# Reading a nanobody interface with a DUF5679 protein

A threonine on one of the target's helices sits amid the binder's side chains, meeting a tyrosine, a tryptophan, a histidine and a leucine. The target is a bacterial DUF5679 domain-containing protein, possibly just one domain of it, and the binder is a nanobody of 119 residues.

Target sequence: MSAKVFNRQAELLWESVPPAVRPTLLCNVWCGQCRTEVEIVDYSGKEKAGDLILQGRCAVCDGRVARLIETADRRNPMI

Starting nanobody: QVQLVESGGGLVQPGGSLRLSCAASGFNSSDYVMYWVRQAPGKGPEWLSHMIGSGGRAKYTDSVKGRFTISRDNAKNTLYLQMNSLKPDDTAVYYCVALGKTRGLTYYWGQGTQVTVSS

The predicted pose of the binder on its target:
């Protein structure tokens, strides 16, 4: 019953992604049908092995797209 | 090794213009997207603009739309930010960021270039 767009662990991982990175990250998603990077829309998140996976739809063609976010290996230049 | 070097900052009067450059080396630009972020004193980092996707489509945060223009010279592997109609609130360190395409959250930041808008 509590399975939602983001489960608790996925939500925490998403909150750890710096806000300044998110707008470009959400548009840096490969769409096989469009053969280019696209914006992901109507997305959900799940945790897998400490990483976050966003799953959703291509804003251009509505095809399924996903992006792996390896939250343990990011650089944070803003300290 | 990967390097991002910002330049073009400085002191400018309100209403003035500056053009920032970010020279990238040590990676294939086809594997990374590049964008601009700034950080004003005492504030958190603010995303400004990127060029991404087919045709290098530009997007901007609301506070800079119509005043700032992002562009890229692929032959020089250099990203630009043309800043017009500058305001004191634009005072910040401006950073160029490179984010790996497709998978992961691998990103690199430059050292930043200071922009000061003051009478």
């Amino acid at each position: 019953m509590s399975a939602k767009v983001f489960n608790r662990q996925a939500e925490l991982l998403w909150e750890s992604v710096p806000p300044a990175v998110r707008p470009t990250l959400l548009c840096n998603v490969w769409c096989g049908q469009c053969r280019t990077e696209v914006e992901i829309v109507d997305y959900s998140g799940k945790e897998k092995a400490g990483d976050l996976i966003l799953q959703g739809r291509c804003a251009v063609c509505d095809g399924r797209v996903a992006r792996l976010i390896e939250t343990a290996d990011r650089r944070n230049p803003m300290i | 090794q990967v390097q991002l070097v910002e330049s073009g900052g400085g002191l400018v009067q309100p209403g003035g213009s500056l053009r920032l450059s970010c020279a990238a080396s040590g990676f294939n630009s086809s594997d990374y997207v590049m964008y601009w972020v700034r950080q004003a004193p005492g504030k958190g980092p603010e995303w400004l603009s990127h060029m991404i996707g087919s045709g290098g489509r530009a997007k901007y945060t609301d506070s800079v739309k119509g005043r700032f223009t992002i562009s890229r010279d692929n032959a020089k592997n250099t990203l630009y930010l043309q800043m017009n109609s500058l305001k004191p609130d634009d005072t910040a360190v401006y950073y160029c960021v490179a984010l790996g395409k497709t998978r992961g959250l691998t990103y690199y930041w430059g050292q930043g270039t200071q922009v000061t808008v003051s009478s």

Nothing here is measured in a laboratory: every structure and every effect is a computed prediction. Numbering runs sequentially along each chain, with no antibody scheme. Substitutions are always in the binder, and target residues are labelled as such. Each mutant is built from the best design so far and compared with it.

## CDR2, CDR3 and the helix around target Thr24

The first mutant combines p.Gly53Ser in CDR2 with p.Arg103Tyr and p.Tyr107Leu in CDR3. Gly53 grazes target Thr36 and Glu37, Arg103 grazes target Arg67 and Leu68, and Tyr107 rests on target Pro77. With these substitutions, predicted affinity falls sharply. No reliable binding arrangement emerges, so contacts cannot explain the loss.

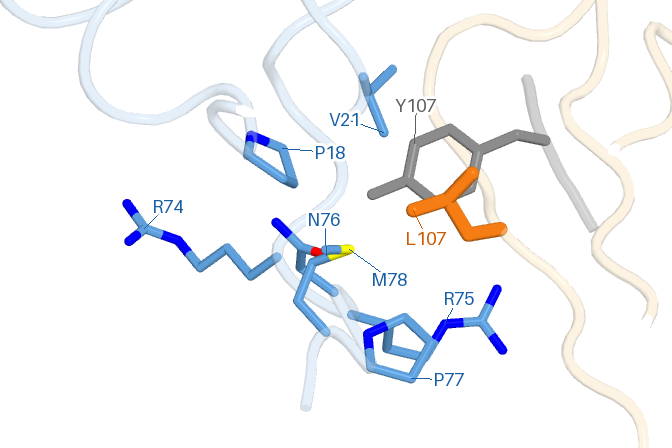
The p.Tyr107Leu site near target Pro18, Val21 and Pro77, with the old side chain gray, the new one orange and target residues blue. Throughout, dashed lines are the polar contacts of just the one model drawn; a bond that most other predictions lack is treated as absent in the text.

Next come p.His50Met and p.Gly100Tyr. His50 in CDR2 hydrogen-bonds to target Thr24 and leans on Cys27, while the backbone of Gly100 in CDR3 bonds to target Asn28 and Arg67. The predicted outcome for engagement is a large loss. The placement becomes uncertain; methionine may fail to replace histidine's bond, or tyrosine may crowd a close backbone approach.

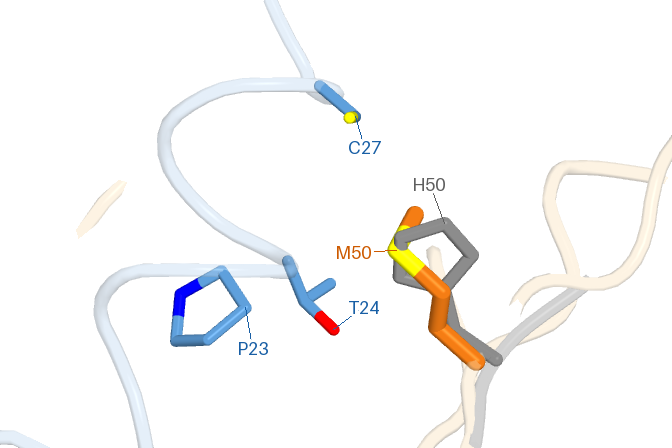
The p.His50Met substitution, overlaid on the earlier pose, beside target Pro23, Thr24 and Cys27.

In CDR3, p.Thr106Lys replaces a residue with no lasting target contact, and p.Tyr107Ile replaces the ring on target Pro77. Probably, the pair leaves the binder holding far less tightly, as modelled. No dependable complex forms, and the cause is unresolved.

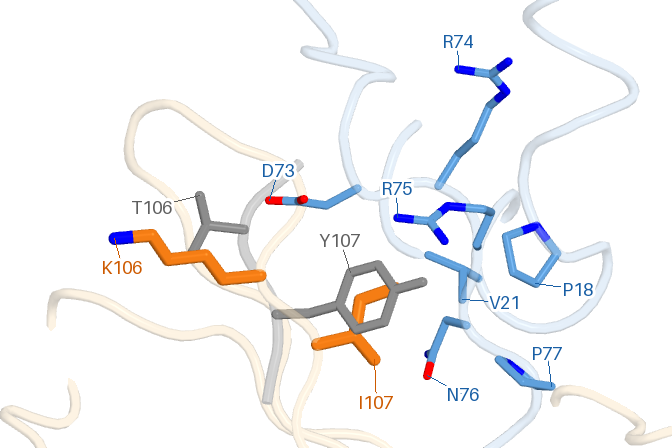
The p.Tyr107Ile and p.Thr106Lys sites near target Pro18, Val21 and Pro77.

The substitutions p.His50Thr and p.Ser54Tyr alter the histidine bonded to target Thr24 and a CDR2 serine linked to target Thr36 by a backbone hydrogen bond. The binder's computed affinity drops steeply, and its position is unclear. Threonine may be too short to reach Thr24, though the bulky tyrosine could equally be responsible.

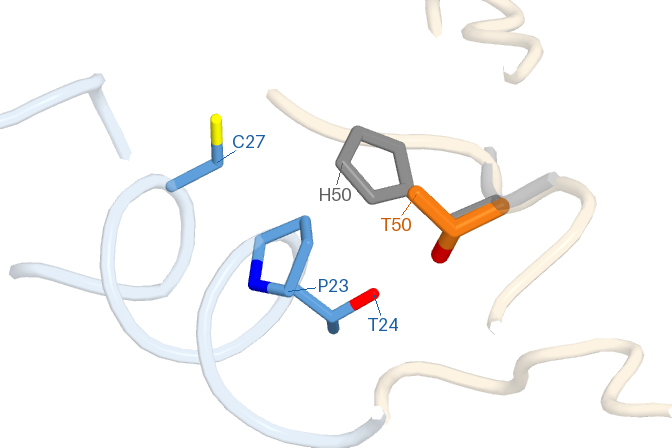
The p.His50Thr substitution, overlaid on the earlier pose, facing target Thr24 and Cys27.

Another mutant pairs p.Ser54Tyr, beside target Thr36, with p.Gly104Pro in CDR3, where the glycine backbone bonds to target Arg67 and Leu68. The expected result is a severe loss of engagement, with no trustworthy pose. Proline lacks a backbone NH and restricts the loop, which could disrupt this pairing, but its effect is inseparable from the tyrosine's.

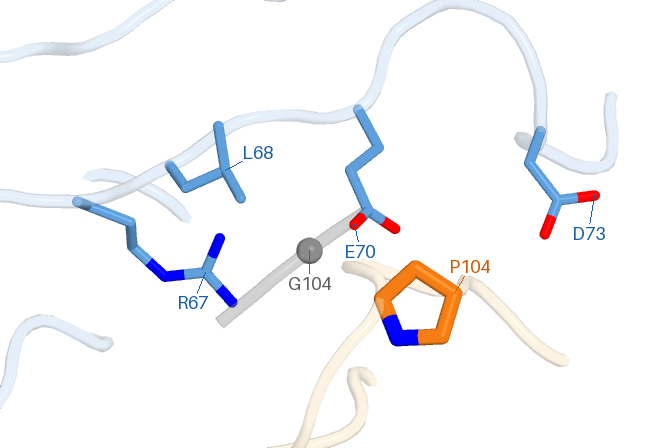
The p.Gly104Pro substitution, overlaid on the earlier pose, near target Arg67, Leu68 and Glu70.

With p.Leu99Pro and p.Gly104His, CDR3 loses the leucine lying against target Thr24 and Leu25 and the glycine bonded to target Arg67 and Leu68. Binding is predicted to be much weaker. The complex is poorly defined, perhaps because a hydrophobic support disappears or the loop changes shape. The starting nanobody remains the best design so far.

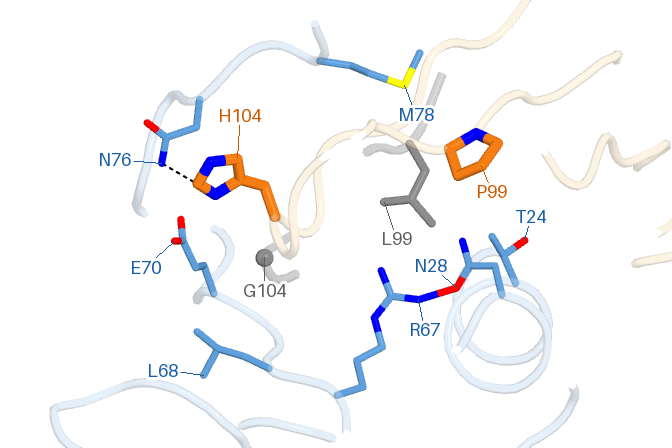
The p.Gly104His and p.Leu99Pro sites with target Thr24, Asn28, Arg67 and Leu68.

## CDR1 and the surfaces on either side

The substitution p.Tyr35Phe removes a hydroxyl from the CDR1 ring touching target Thr24, while p.Gly53Arg adds a long side chain where glycine skims target Thr36 and Glu37. Through these changes, predicted affinity rises, and both are carried forward. Phe35 reaches target Val21 as well as Thr24, and Arg53 forms a salt bridge with target Glu37. A less polar ring suits a valine and a positive charge suits a glutamate, so either may contribute. The gain comes although binder Ile52 leaves target Cys27 and Asn28, and binder Ser54 loses its backbone bond to Thr36.

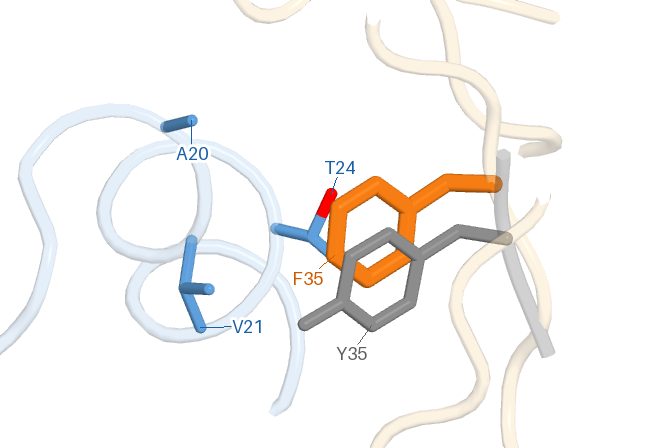
The p.Tyr35Phe site beside target Ala20, Val21 and Thr24.

On this new background come p.Val33Asp and p.Thr106Trp. Val33 in CDR1 touches target Thr24 and Asn28, whereas Thr106 has no regular partner. The modelled outcome is a large loss, with no credible placement. Burying a charge against the helix could be costly, as could accommodating tryptophan.

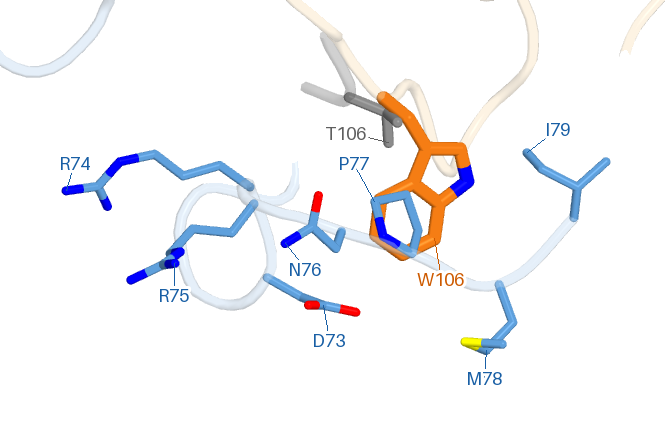
The p.Thr106Trp substitution, overlaid on the earlier pose, along the target stretch from Asp73 to Ile79.

The pair p.Thr106Lys and p.Tyr107Ile now returns. Thr106 still has no partner, but Tyr107 now lies against target Pro18. This time the binder is predicted to hold more tightly, and both substitutions stay. Ile107 touches target Pro18 and Val21, while Lys106 stays clear, suggesting that the branched side chain fits this hydrophobic patch. The same pair fares badly on the starting nanobody, so its value depends on the surrounding sequence.

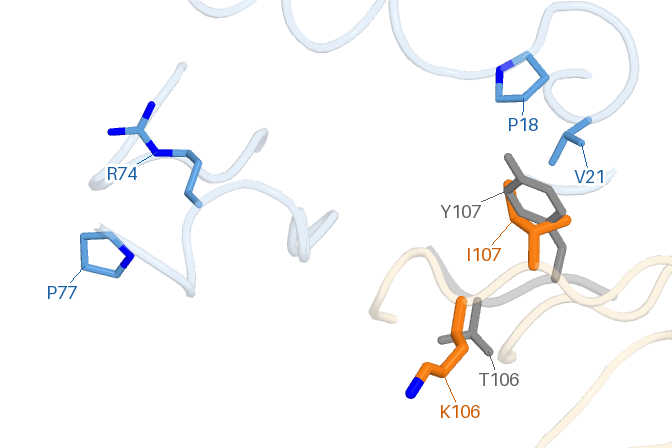
The p.Tyr107Ile and p.Thr106Lys sites with target Pro18, Val21, Arg74 and Pro77.

Three loops change together with p.Val33Ser, p.Ile52Phe and p.Thr102Arg. Val33 touches target Thr24 and Asn28, and Ile52 has no persistent contact. Thr102 meets target Trp30 and Glu37 and makes backbone bonds with target Asn28 and Arg67. Computed affinity rises, making this the best design so far.

The pose shifts. Ser33 hydrogen-bonds to target Asn28, Phe52 spans target Cys27 and Val38, and Arg102 loses touch with the target. Binder Ser54 bonds to target Thr36, and binder Lys59 and Lys101 settle against target Glu39 and Glu37, respectively. Binder Gly100 and Gly104 give up their backbone bonds to target Arg67, and Gly104 also releases Leu68. Closer CDR1 and CDR2 contacts plausibly outweigh these losses, though no single substitution can take credit.

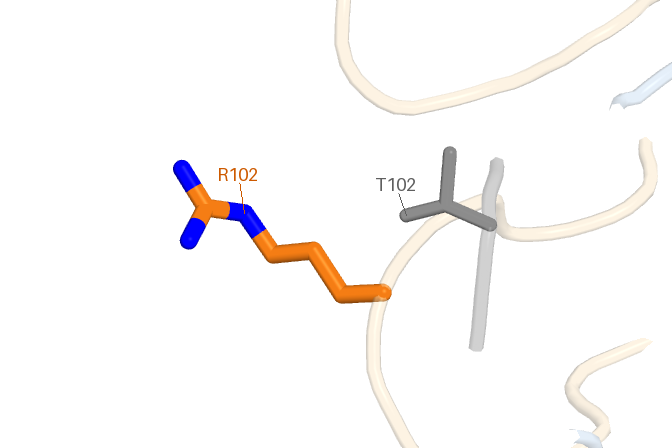
The p.Thr102Arg site, with the old binder overlaid on the new pose and no target residue near enough to draw.

## The surface from target Val21 to Val38

The substitutions p.Phe35Tyr and p.Phe52Ile restore two starting residues, replacing the rings on target Val21 and Thr24 and on target Cys27 and Val38. Predicted engagement suffers a large loss. No convincing pose remains, suggesting that this arrangement relies on at least one of the phenylalanines.

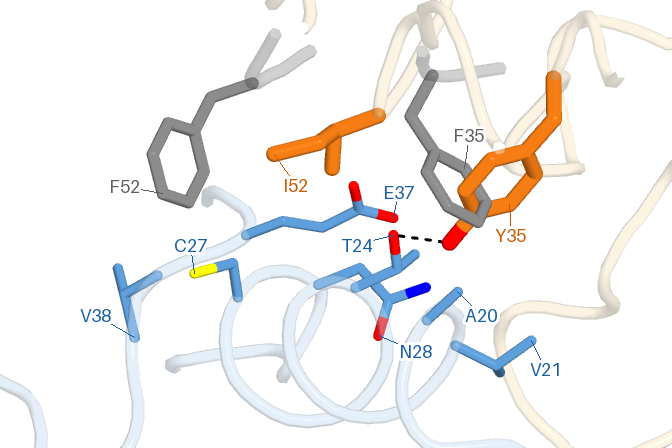
The p.Phe35Tyr and p.Phe52Ile sites with target Val21, Thr24, Cys27 and Val38.

Next, p.Arg57Gln changes a CDR2 residue bonded to the backbone of target Glu37, and p.Lys106Arg changes one that stays off the target. Probably, the modelled binder holds about as tightly, and neither is kept. Neither new residue finds a stable partner, so the Arg57 bond appears dispensable.

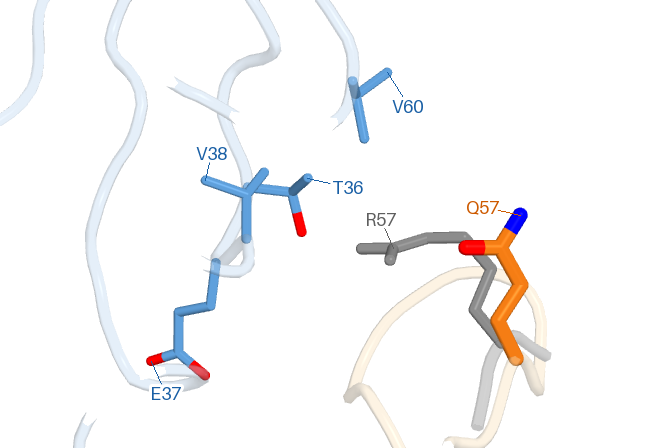
The p.Arg57Gln site near target Thr36, Glu37 and Val38.

With p.Ser33Arg and p.Phe52Tyr, the serine bonded to target Asn28 grows much longer, and the ring on target Cys27 and Val38 gains a hydroxyl. Expected affinity falls sharply, and the binder cannot be placed reliably. Arginine may overfill the space, or the hydroxyl may be unwelcome.

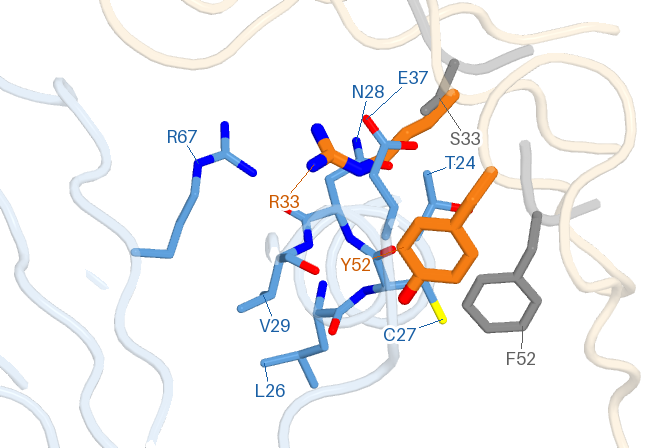
The p.Phe52Tyr and p.Ser33Arg substitutions, overlaid on the earlier pose, near target Thr24, Cys27 and Asn28.

The same p.Phe52Tyr, at target Cys27 and Val38, now accompanies p.Phe35Ile, at target Val21 and Thr24. The computed outcome is a heavy loss. Tyr52 keeps both neighbours, while Ile35 retains only Thr24. The missing Val21 contact may matter, but both mutants carrying Tyr52 fare badly, so its hydroxyl remains suspect too.

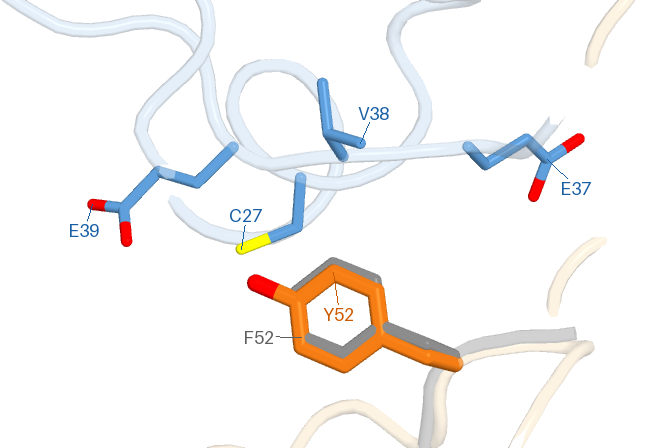
The p.Phe52Tyr site beside target Cys27, Glu37, Val38 and Glu39.

## CDR3 and the loop around target Glu70

The pair p.Arg103Lys and p.Ile107Ser alters an arginine brushing target Glu70 and the isoleucine on target Pro18 and Val21. Binding is predicted to be about as tight, and the best design so far stands. Lys103 rests against Glu70, and Ser107 keeps only Val21. Backbone bonds to Glu70 rearrange, binder Leu105 reaches target Ile69, and binder Trp109 reaches Val21, possibly compensating for the smaller side chain.

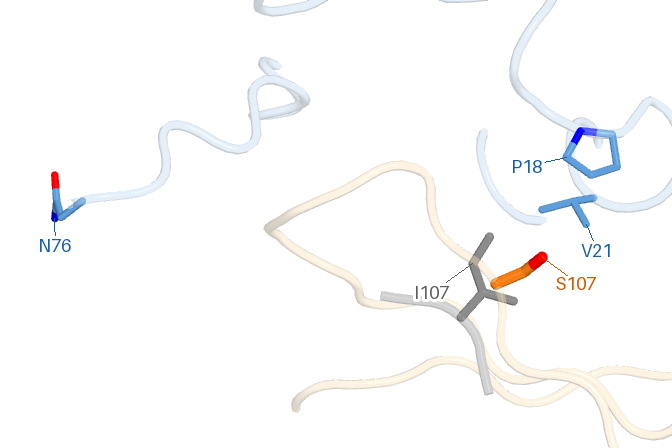
The p.Ile107Ser site near target Pro18, Val21 and Asn76.

The substitutions p.Arg57Leu and p.Gly104Ser replace residues hydrogen-bonded to target Glu37 and Glu70, respectively. Modelled affinity holds steady, and neither is adopted. Leu57 makes no lasting contact and Ser104 only skims Glu70. However, binder Gly100 and Arg102 gain backbone bonds to target Arg67, and Arg103 meets target Leu68, so CDR3 seems able to trade contacts.

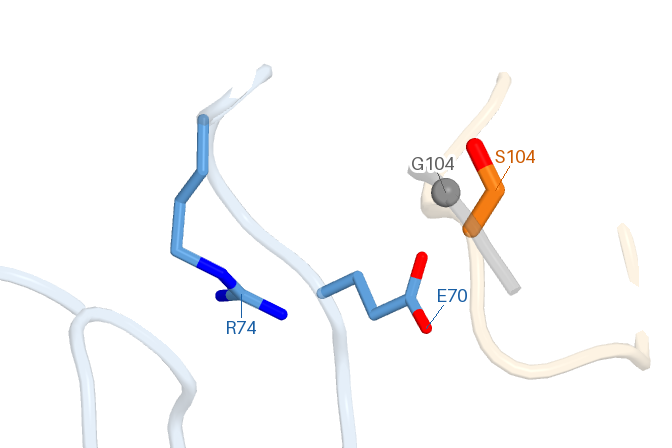
The p.Gly104Ser site near target Glu70 and Arg74.

Another mutant combines p.His50Gly, p.Phe52His and p.Ile107Tyr. His50 bonds to target Thr24 and shares target Cys27 with Phe52, which also touches target Val38; Ile107 covers target Pro18 and Val21. The predicted outcome is a large loss. Gly50 loses contact, His52 keeps only Cys27, and Tyr107 meets target Pro18, Arg75 and Pro77. Binder Ser54, Lys59 and Gly104 lose contacts too. New CDR3 contacts with target Arg67 and Leu68 apparently cannot offset a hollowed-out CDR2 surface.

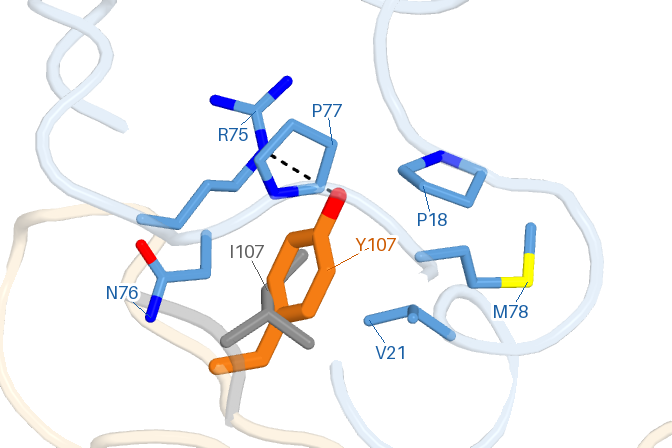
The p.Ile107Tyr site with target Pro18, Val21, Arg75 and Pro77.

With p.Phe35Tyr, p.Arg53Ser and p.Arg103Tyr, the changes reach the ring on target Val21 and Thr24, the salt bridge to target Glu37 and a glancing contact with target Glu70. Probably, the binder holds far less tightly, as computed, and its pose is undetermined. Losing the charge pair or restoring the hydroxyl could explain this, though Tyr103 also appears in an earlier weak mutant.

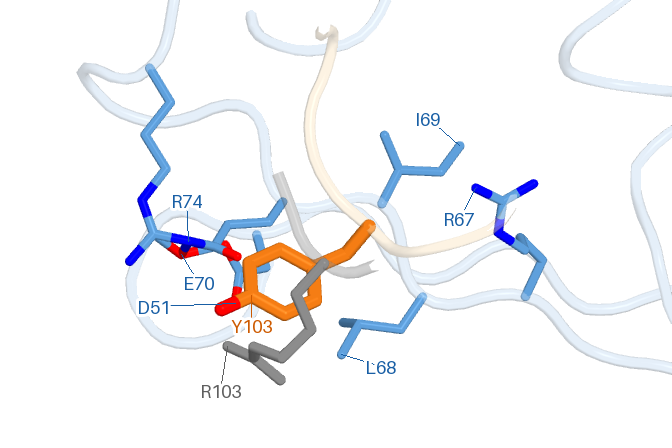
The p.Arg103Tyr substitution, overlaid on the earlier pose, near target Arg67, Leu68 and Glu70.

In CDR3, p.Gly104Asn changes the glycine whose backbone bonds to target Glu70, and p.Tyr108Ile changes a residue with no regular target contact. Predicted affinity is essentially unchanged, and neither is retained. Asn104 touches target Asn76, while Ile108 remains unengaged. Binder Arg102 bonds to target Arg67, and Arg103 meets target Leu68 and pairs its backbone with Glu70, again suggesting an adaptable loop.

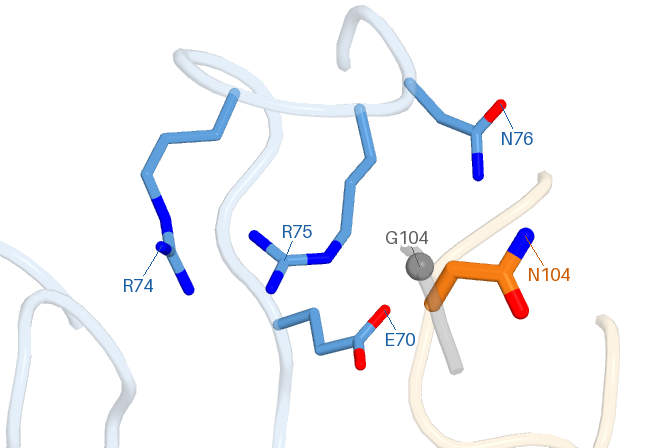
The p.Gly104Asn site near target Glu70, Arg74, Arg75 and Asn76.

## The whole interface

The best design overall carries p.Val33Ser, p.Tyr35Phe, p.Ile52Phe, p.Gly53Arg, p.Thr102Arg, p.Thr106Lys and p.Tyr107Ile. It is predicted to bind far better than the starting nanobody, with a confidently modelled interface.

Final nanobody: QVQLVESGGGLVQPGGSLRLSCAASGFNSSDYSMFWVRQAPGKGPEWLSHMFRSGGRAKYTDSVKGRFTISRDNAKNTLYLQMNSLKPDDTAVYYCVALGKRRGLKIYWGQGTQVTVSS

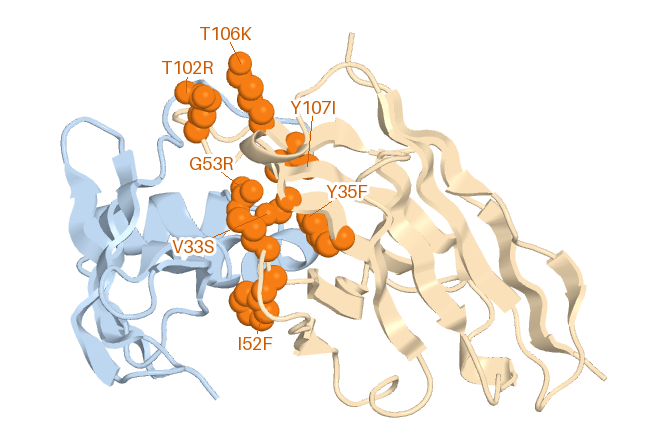
The whole final complex, with the target pale blue, the binder pale orange and side chains that differ from the start as orange spheres.

The predictions favor a largely hydrophobic face against the target's helix. Binder Phe35 and Leu99 cover target Val21 and Thr24, framework Val37 and Trp47 meet target Ala20, and Leu105 lies against target Val17 and Leu25. Binder Phe52 extends this face to target Cys27 and Val38. Within it, Trp47 and His50 hydrogen-bond to target Thr24, while a small polar Ser33 suits target Asn28.

Beside the helix, the predictions favor positive side chains: binder Arg53 and Lys101 for target Glu37, and Lys59 for target Glu39, with Ser54 bonding to target Thr36. Isoleucine suits binder position 107 in this pose, although serine is tolerated. Positions 57, 104, 106 and 108 also accept some variation.

The predictions disfavor mutants that replace His50 or either phenylalanine, put a charge at position 33 or tyrosine at 54, or introduce proline at 99 or 104. Each warning comes from substitutions made together, so it applies most firmly to those combinations and to the background in which they are tried.